A minibinder against a bacterial PadR family transcriptional regulator

The starting design was a helical minibinder of 73 residues that sat with its first and third helices against a largely helical surface of a bacterial PadR family transcriptional regulator. Every structure and binding outcome here came from prediction, and none was measured.

Target sequence: MASNNDQDLRRLEYHVLLALAAGALYGYAVKDAVLEDSGGALNPRAGSLYRVFARLLSRGFVEQVEHEPSEPHPGLERKYYGLTRSGRTALESETARLRPMLLL

Starting design: QEVFGMKLAKELAKFKTNKDRIKFLKKVVKALEKMLENSGNLSKSEIGATKRQKVPAEILLEHVIKLYRAENS

On binder helix 1, V3, M6 and A13 rested on target H15, L98 and M101, respectively. On helix 3, S45 hydrogen-bonded to target E36, and R52 lay across target A19, A33 and D37, forming salt bridges with E36 and D37. Further along, V55 met target L18 and A21, I59 met target E92 and T95, L60 met target T95, and H63 met target A96. Binder E62 lay near the like charge of target E92. This design served as the current lead at the outset, and each step was made from, and compared with, the lead of that moment.

Step 1, Q1M+V55I, was predicted to be neutral. Methionine at the binder's N terminus only grazed target S38 and G39, as glutamine had. The larger I55 kept target L18 and A21 and added A22, while binder K10 reached target M101. The extra contact brought no clear gain, and neither substitution was kept.

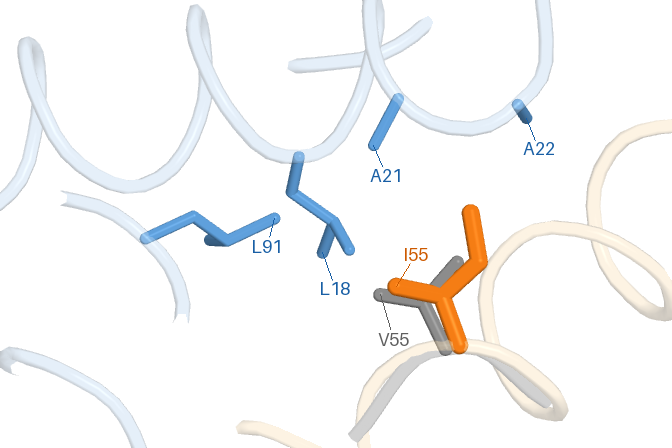
V55I is shown with the old side chain in gray, the new one in orange, and target L18, A21, A22 and L91 in blue. Throughout, dashed lines are the polar contacts of just the one model drawn; a bond that most other predictions lack is treated as absent in the text.

Step 2, V3P+A9P, was predicted to be strongly deleterious. V3 had rested on target H15, and A9 had brushed target L98, M101 and L102, but the variant could not be placed reliably. Proline lacks the amide hydrogen that helices use for backbone bonding, so helix 1 may have been disrupted by either substitution or both.

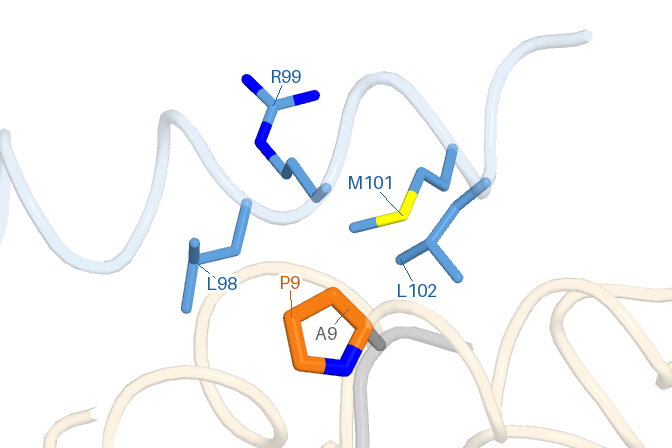
A9P is overlaid on the earlier pose, beside target L98, R99, M101 and L102.

In step 3, the A13V variant was predicted to bind more weakly. Alanine had fitted against target M101, whereas valine left the binding mode uncertain. Its branched side chain may have been awkward for helix 1 as it then sat.

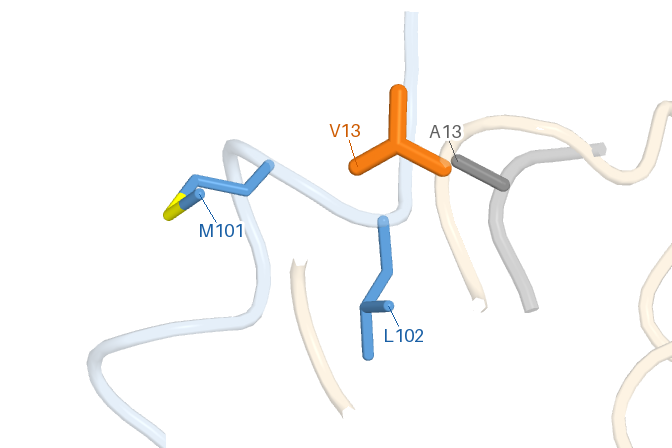
A13V is shown with target M101 and L102.

Step 4, H63D, was predicted to be highly deleterious. Histidine on helix 3 had covered target A96, and the aspartate variant had no dependable placement. A short acidic group would plausibly offer less packing and could be repelled by nearby target E92.

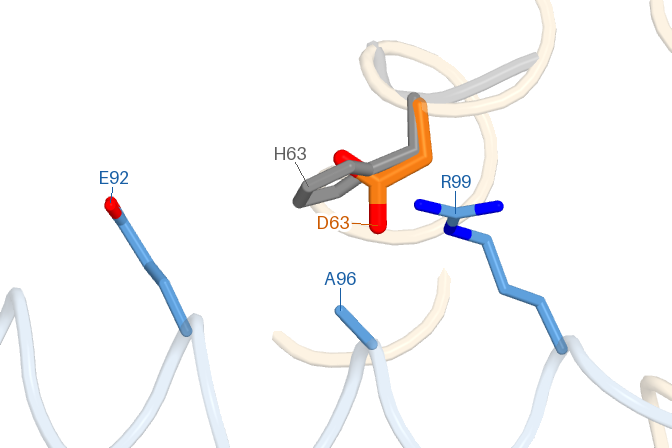
H63D is overlaid on the earlier pose, near target E92, A96 and R99.

With H63F in step 5, the design was predicted to bind far more weakly. Again, no trustworthy arrangement replaced the histidine's contact with target A96. A ring alone was apparently insufficient, and the two substitutions together suggested that histidine's particular size and polarity mattered.

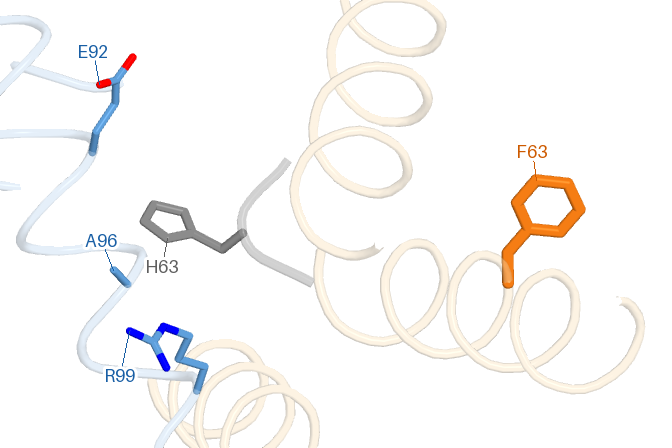
H63F is superimposed on the earlier pose, with target E92, A96 and R99.

Step 6, S45A, was predicted to be neutral and was not carried forward. Removing the hydroxyl reduced a hydrogen bond with target E36 to a glancing contact. That bond seemed to be worth little, as is common where water can replace a polar partner.

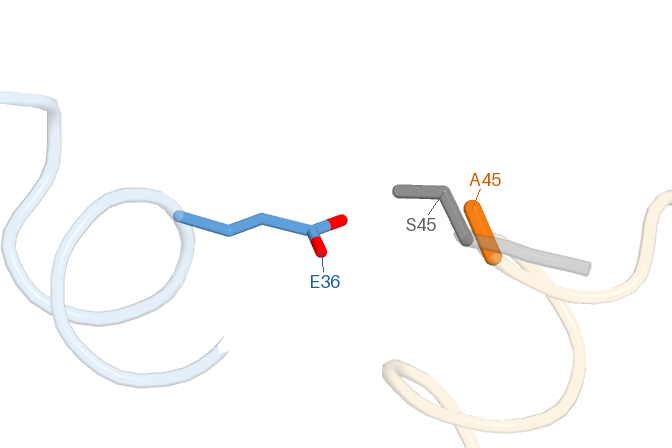
S45A is shown beside target E36.

Step 7, Q1L, was also predicted to be neutral. Glutamine had skimmed target S38 and G39, while leucine settled against G39 and A41. Packing by a presumably mobile chain end seemed to add little, and the lead kept Q1.

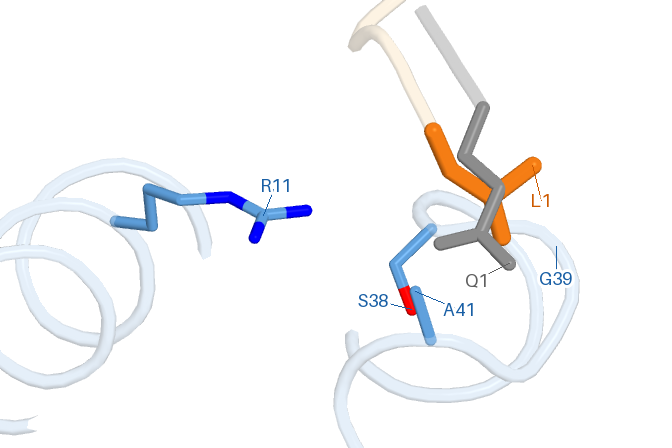
Q1L appears with target R11, S38, G39 and A41.

In step 8, M6A was predicted to be severely deleterious. Methionine had reached from helix 1 to target L98, and without it the binder found no convincing position. Alanine was probably too short to supply the same hydrophobic packing.

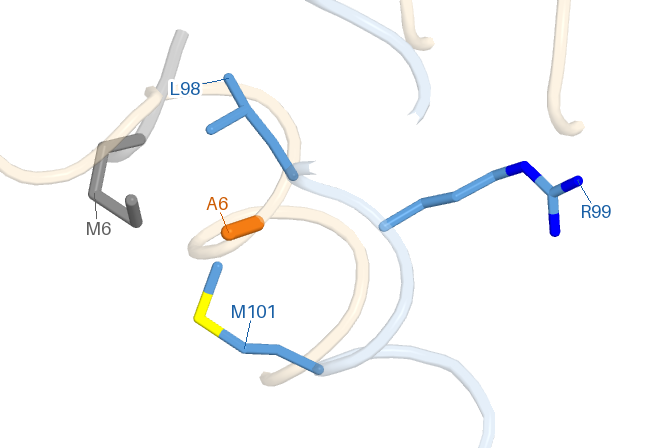
M6A is overlaid on the earlier pose, near target L98, R99 and M101.

Step 9, A13V+R21E, was predicted to be strongly beneficial, and this variant became the current lead. R21 on helix 2 had made no lasting target contact, but E21 formed a salt bridge with target R99. The same arginine also gained packing from binder L12 and a hydrogen bond from binder N18. Position 13 exchanged its contact with target M101 for a faint one with L103. Since A13V alone had been unfavorable, the gain pointed to the charge reversal, which plausibly turned repulsion of target R99 into attraction. Whether valine helped once E21 was present remained untested.

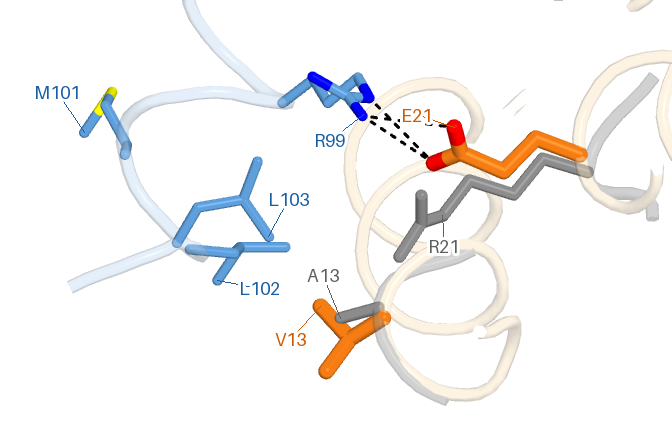
A13V+R21E is shown with target R99, M101, L102 and L103.

In step 10, the A9Q variant was predicted to bind more weakly. Alanine had nestled against target L98, while glutamine met L102 and the binder shifted. Binder P56 and L60 gained contacts with target L18 and R99, respectively, but binder M6 lost target L98 and binder L12 lost target R99. A small side chain here probably let helix 1 sit closer.

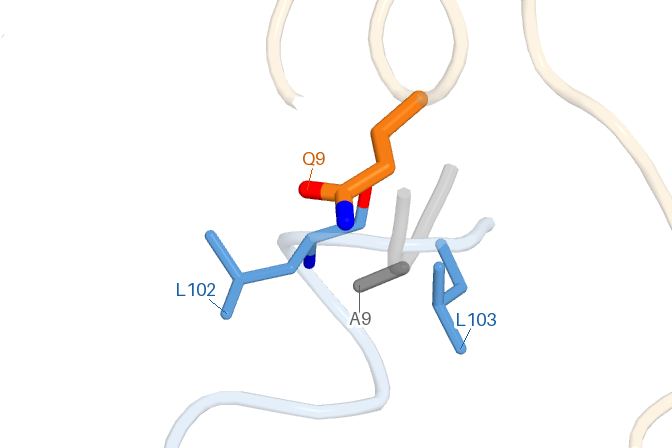
A9Q is shown near target L102 and L103, with the old binder overlaid on the new pose.

Step 11, E2S, was predicted to be beneficial and was carried forward. Glutamate in the N-terminal loop had no consistent partner, whereas serine lay against target D37. Binder V3 gained a hydrogen bond between its backbone and that of target D37, and binder Q1 gained a backbone hydrogen bond to target H15 and packing against L98. Removing a negative charge near an aspartate, along with some bulk, likely let the chain end approach. This apparently outweighed losing the contact of binder L12 with target R99 and the bond from binder S45 to target E36.

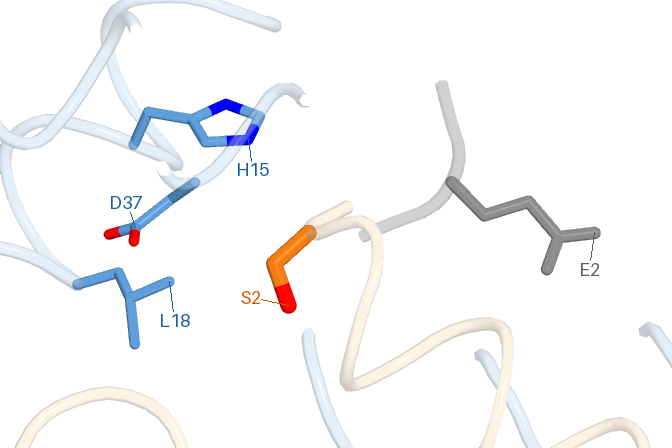
E2S is shown with target H15, L18 and D37, with the old binder overlaid on the new pose.

With S2F in step 12, the design was predicted to bind much more weakly. Phenylalanine gave up serine's contact with target D37 and found no stable replacement. The binder moved, bringing its P56 onto target L18 and its L60 onto target R99, but losing the new Q1 and V3 interactions. The ring seemed too bulky for that close approach.

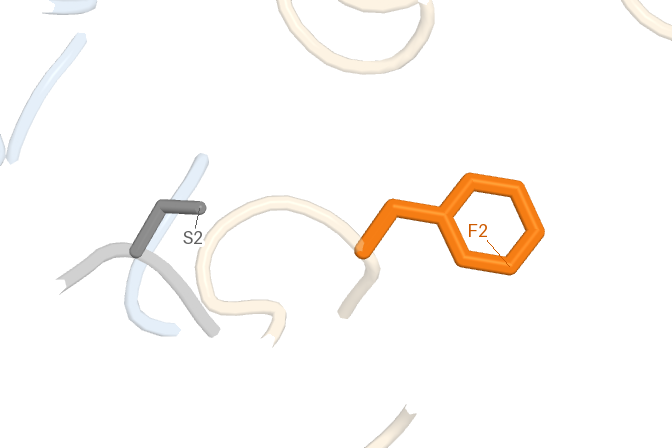
S2F is shown with the old binder overlaid on the new pose and no target residue near enough to draw.

Step 13, R52Q, was predicted to be strongly deleterious. Arginine had combined packing on target A19, A33 and D37 with salt bridges to E36 and D37, and the variant gave no reliable complex. The shorter, uncharged glutamine presumably could neither span that surface nor complement the acidic pair.

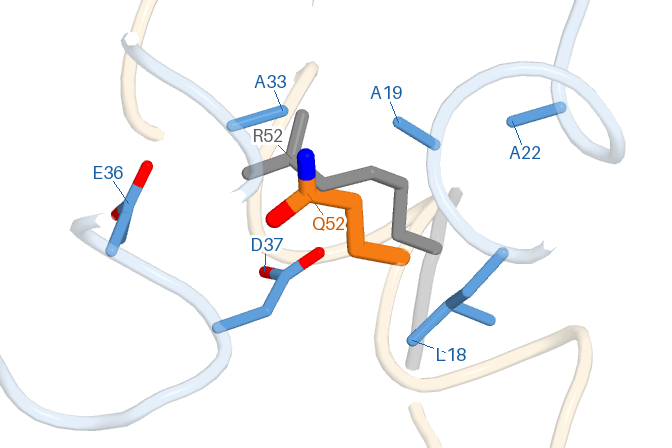
R52Q is overlaid on the earlier pose, among target L18, A19, A22, A33, E36 and D37.

In step 14, M6S was predicted to be highly deleterious. Methionine by then only grazed target L98, and serine made no persistent contact. The binder shifted, and its Q1 and V3 lost their hold on target H15, L98 and D37. So slight a direct contact did not explain so large an effect. Taken with M6A, it suggested that methionine also supported the binder's own structure.

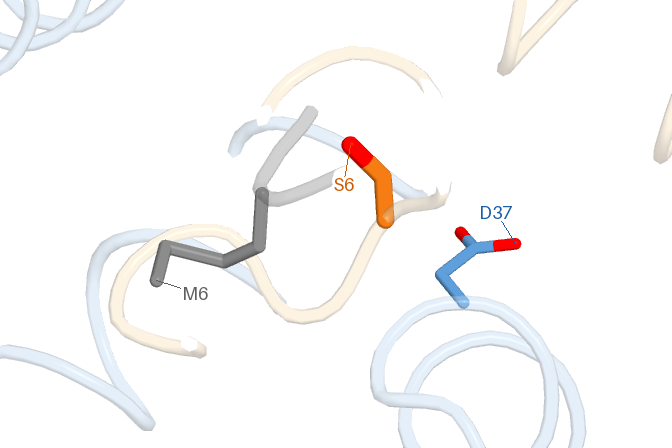
M6S is shown near target D37, with the old binder superimposed on the new pose.

Step 15, E21R, gave a variant predicted to bind far more weakly. Restoring arginine removed the acidic partner of target R99 and left the binder's position unresolved. This single reversal supported the inference that E21 drove the gain in step 9.

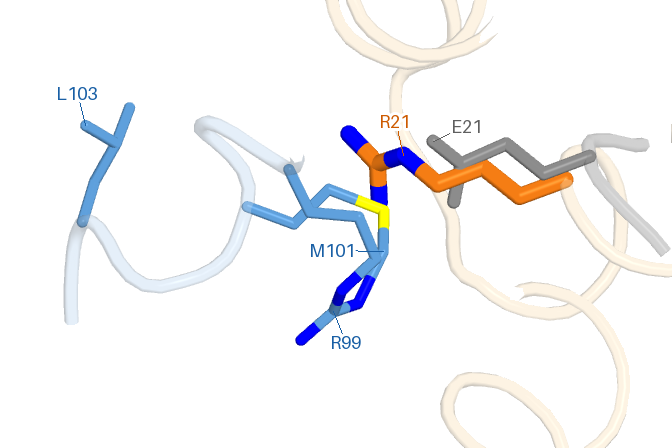
E21R appears with target R99, M101 and L103.

Step 16, S2H+V64D, was predicted to be severely deleterious. Histidine merely brushed target E36, where serine had rested on D37, and aspartate on helix 3 lost valine's light contact with target R99. In the shifted complex, binder L60 reached target R99, but the Q1 and V3 interactions disappeared. The resemblance to S2F suggested trouble from bulk at position 2, although V64D could also have contributed.

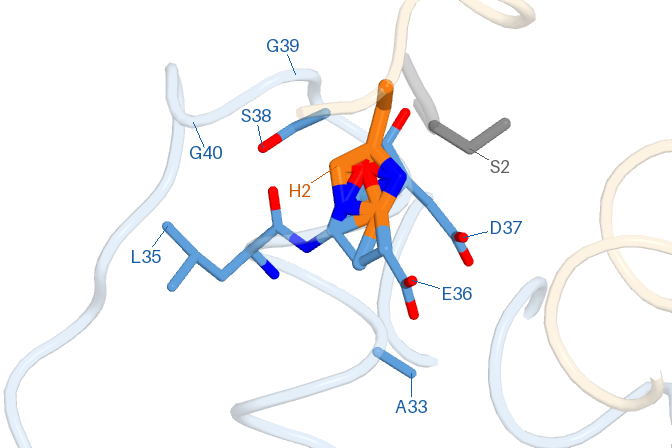
S2H is shown near target E36, D37, S38 and their neighbors, with the old binder overlaid on the new pose.

In step 17, A9L+S45Y was predicted to be strongly deleterious. A9 had sat against target L98 and S45 had lightly touched target E36, but no credible placement emerged for the variant. Both substitutions added bulk, and crowding at either site could have been responsible.

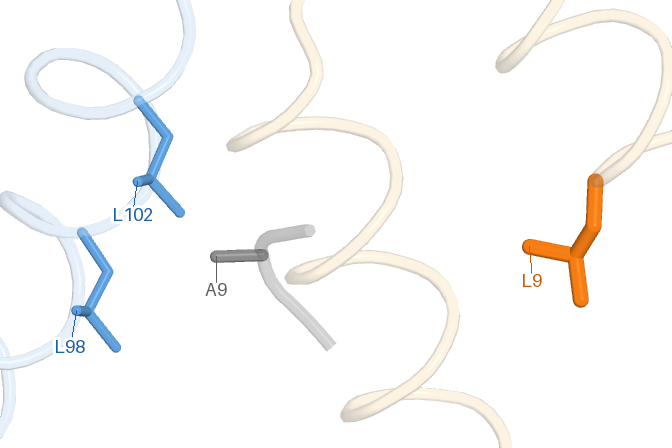
A9L is overlaid on the earlier pose, beside target L98 and L102.

With P56V in step 18, the design was predicted to bind more tightly and became the current lead. Proline in helix 3 had only skimmed target L18 and T95, while valine made firm contact with L18. Binder K51 reached target A22, binder R52 reached target L18, and binder S45 regained its bond to target E36, although binder V55 lost target L18. Better hydrophobic packing and a more regular helix were both plausible causes.

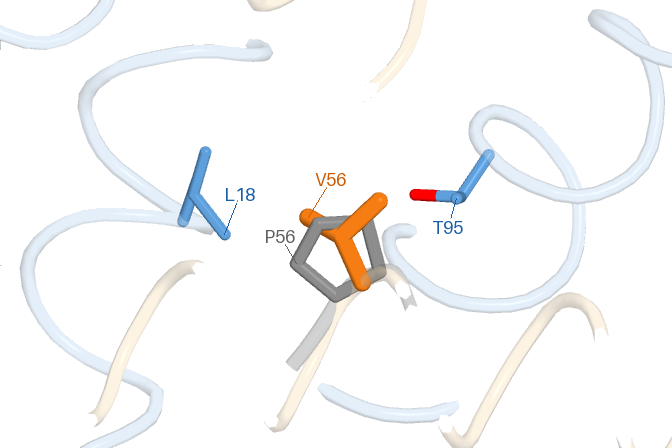
P56V is shown with target L18 and T95.

Step 19, S2V+I59N, was predicted to be highly deleterious. S2 had by then only faint contacts with target Y14, H15, L18 and D37, while I59 lay against target L91, E92 and T95. The variant could not be positioned with confidence. Polar asparagine may have spoiled that packing, or valine may have crowded the N terminus, and the two effects were not separated.

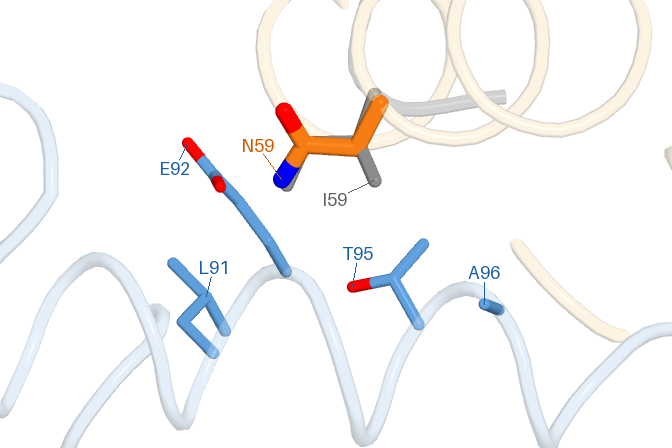
I59N appears with target L91, E92, T95 and A96.

The best design overall was the lead from step 18, which carried E2S+A13V+R21E+P56V and was predicted to bind far more tightly than the start.

Final design: QSVFGMKLAKELVKFKTNKDEIKFLKKVVKALEKMLENSGNLSKSEIGATKRQKVVAEILLEHVIKLYRAENS

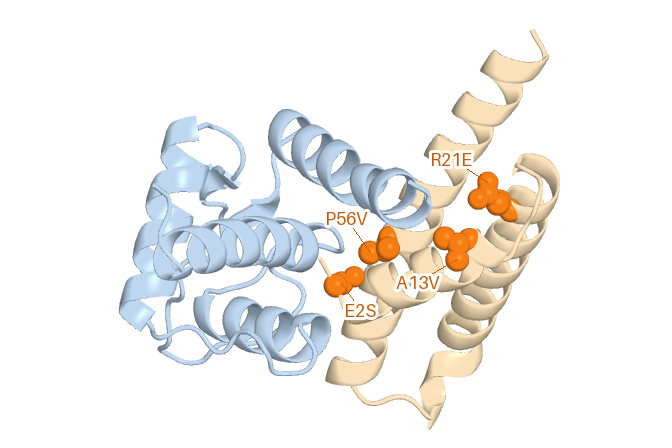
The whole final complex is shown with the target in pale blue, the binder in pale orange, and side chains that differ from the start as orange spheres.

The predictions favored a binder that complemented two oppositely charged sites, with arginine at position 52 for target E36 and D37, and glutamate at position 21 for target R99, which binder N18, H63 and L67 also contacted. Nonpolar side chains on helix 3 supplied much of the packing, with V55 on target A21, V56 on target L18, I59 on target L91, E92 and T95, and L60 on target T95. Small residues were preferred where the binder came close, namely serine at position 2 near target D37 and alanine at position 9 against target L98. Methionine at position 6 and histidine at position 63 outperformed each replacement tried, while positions 1, 45 and 55 tolerated modest changes in the starting design. The predictions argued against bulk at positions 2 and 9, shortening M6, proline within the contacting helices, losing the arginine at position 52, and placing a positive charge opposite target R99.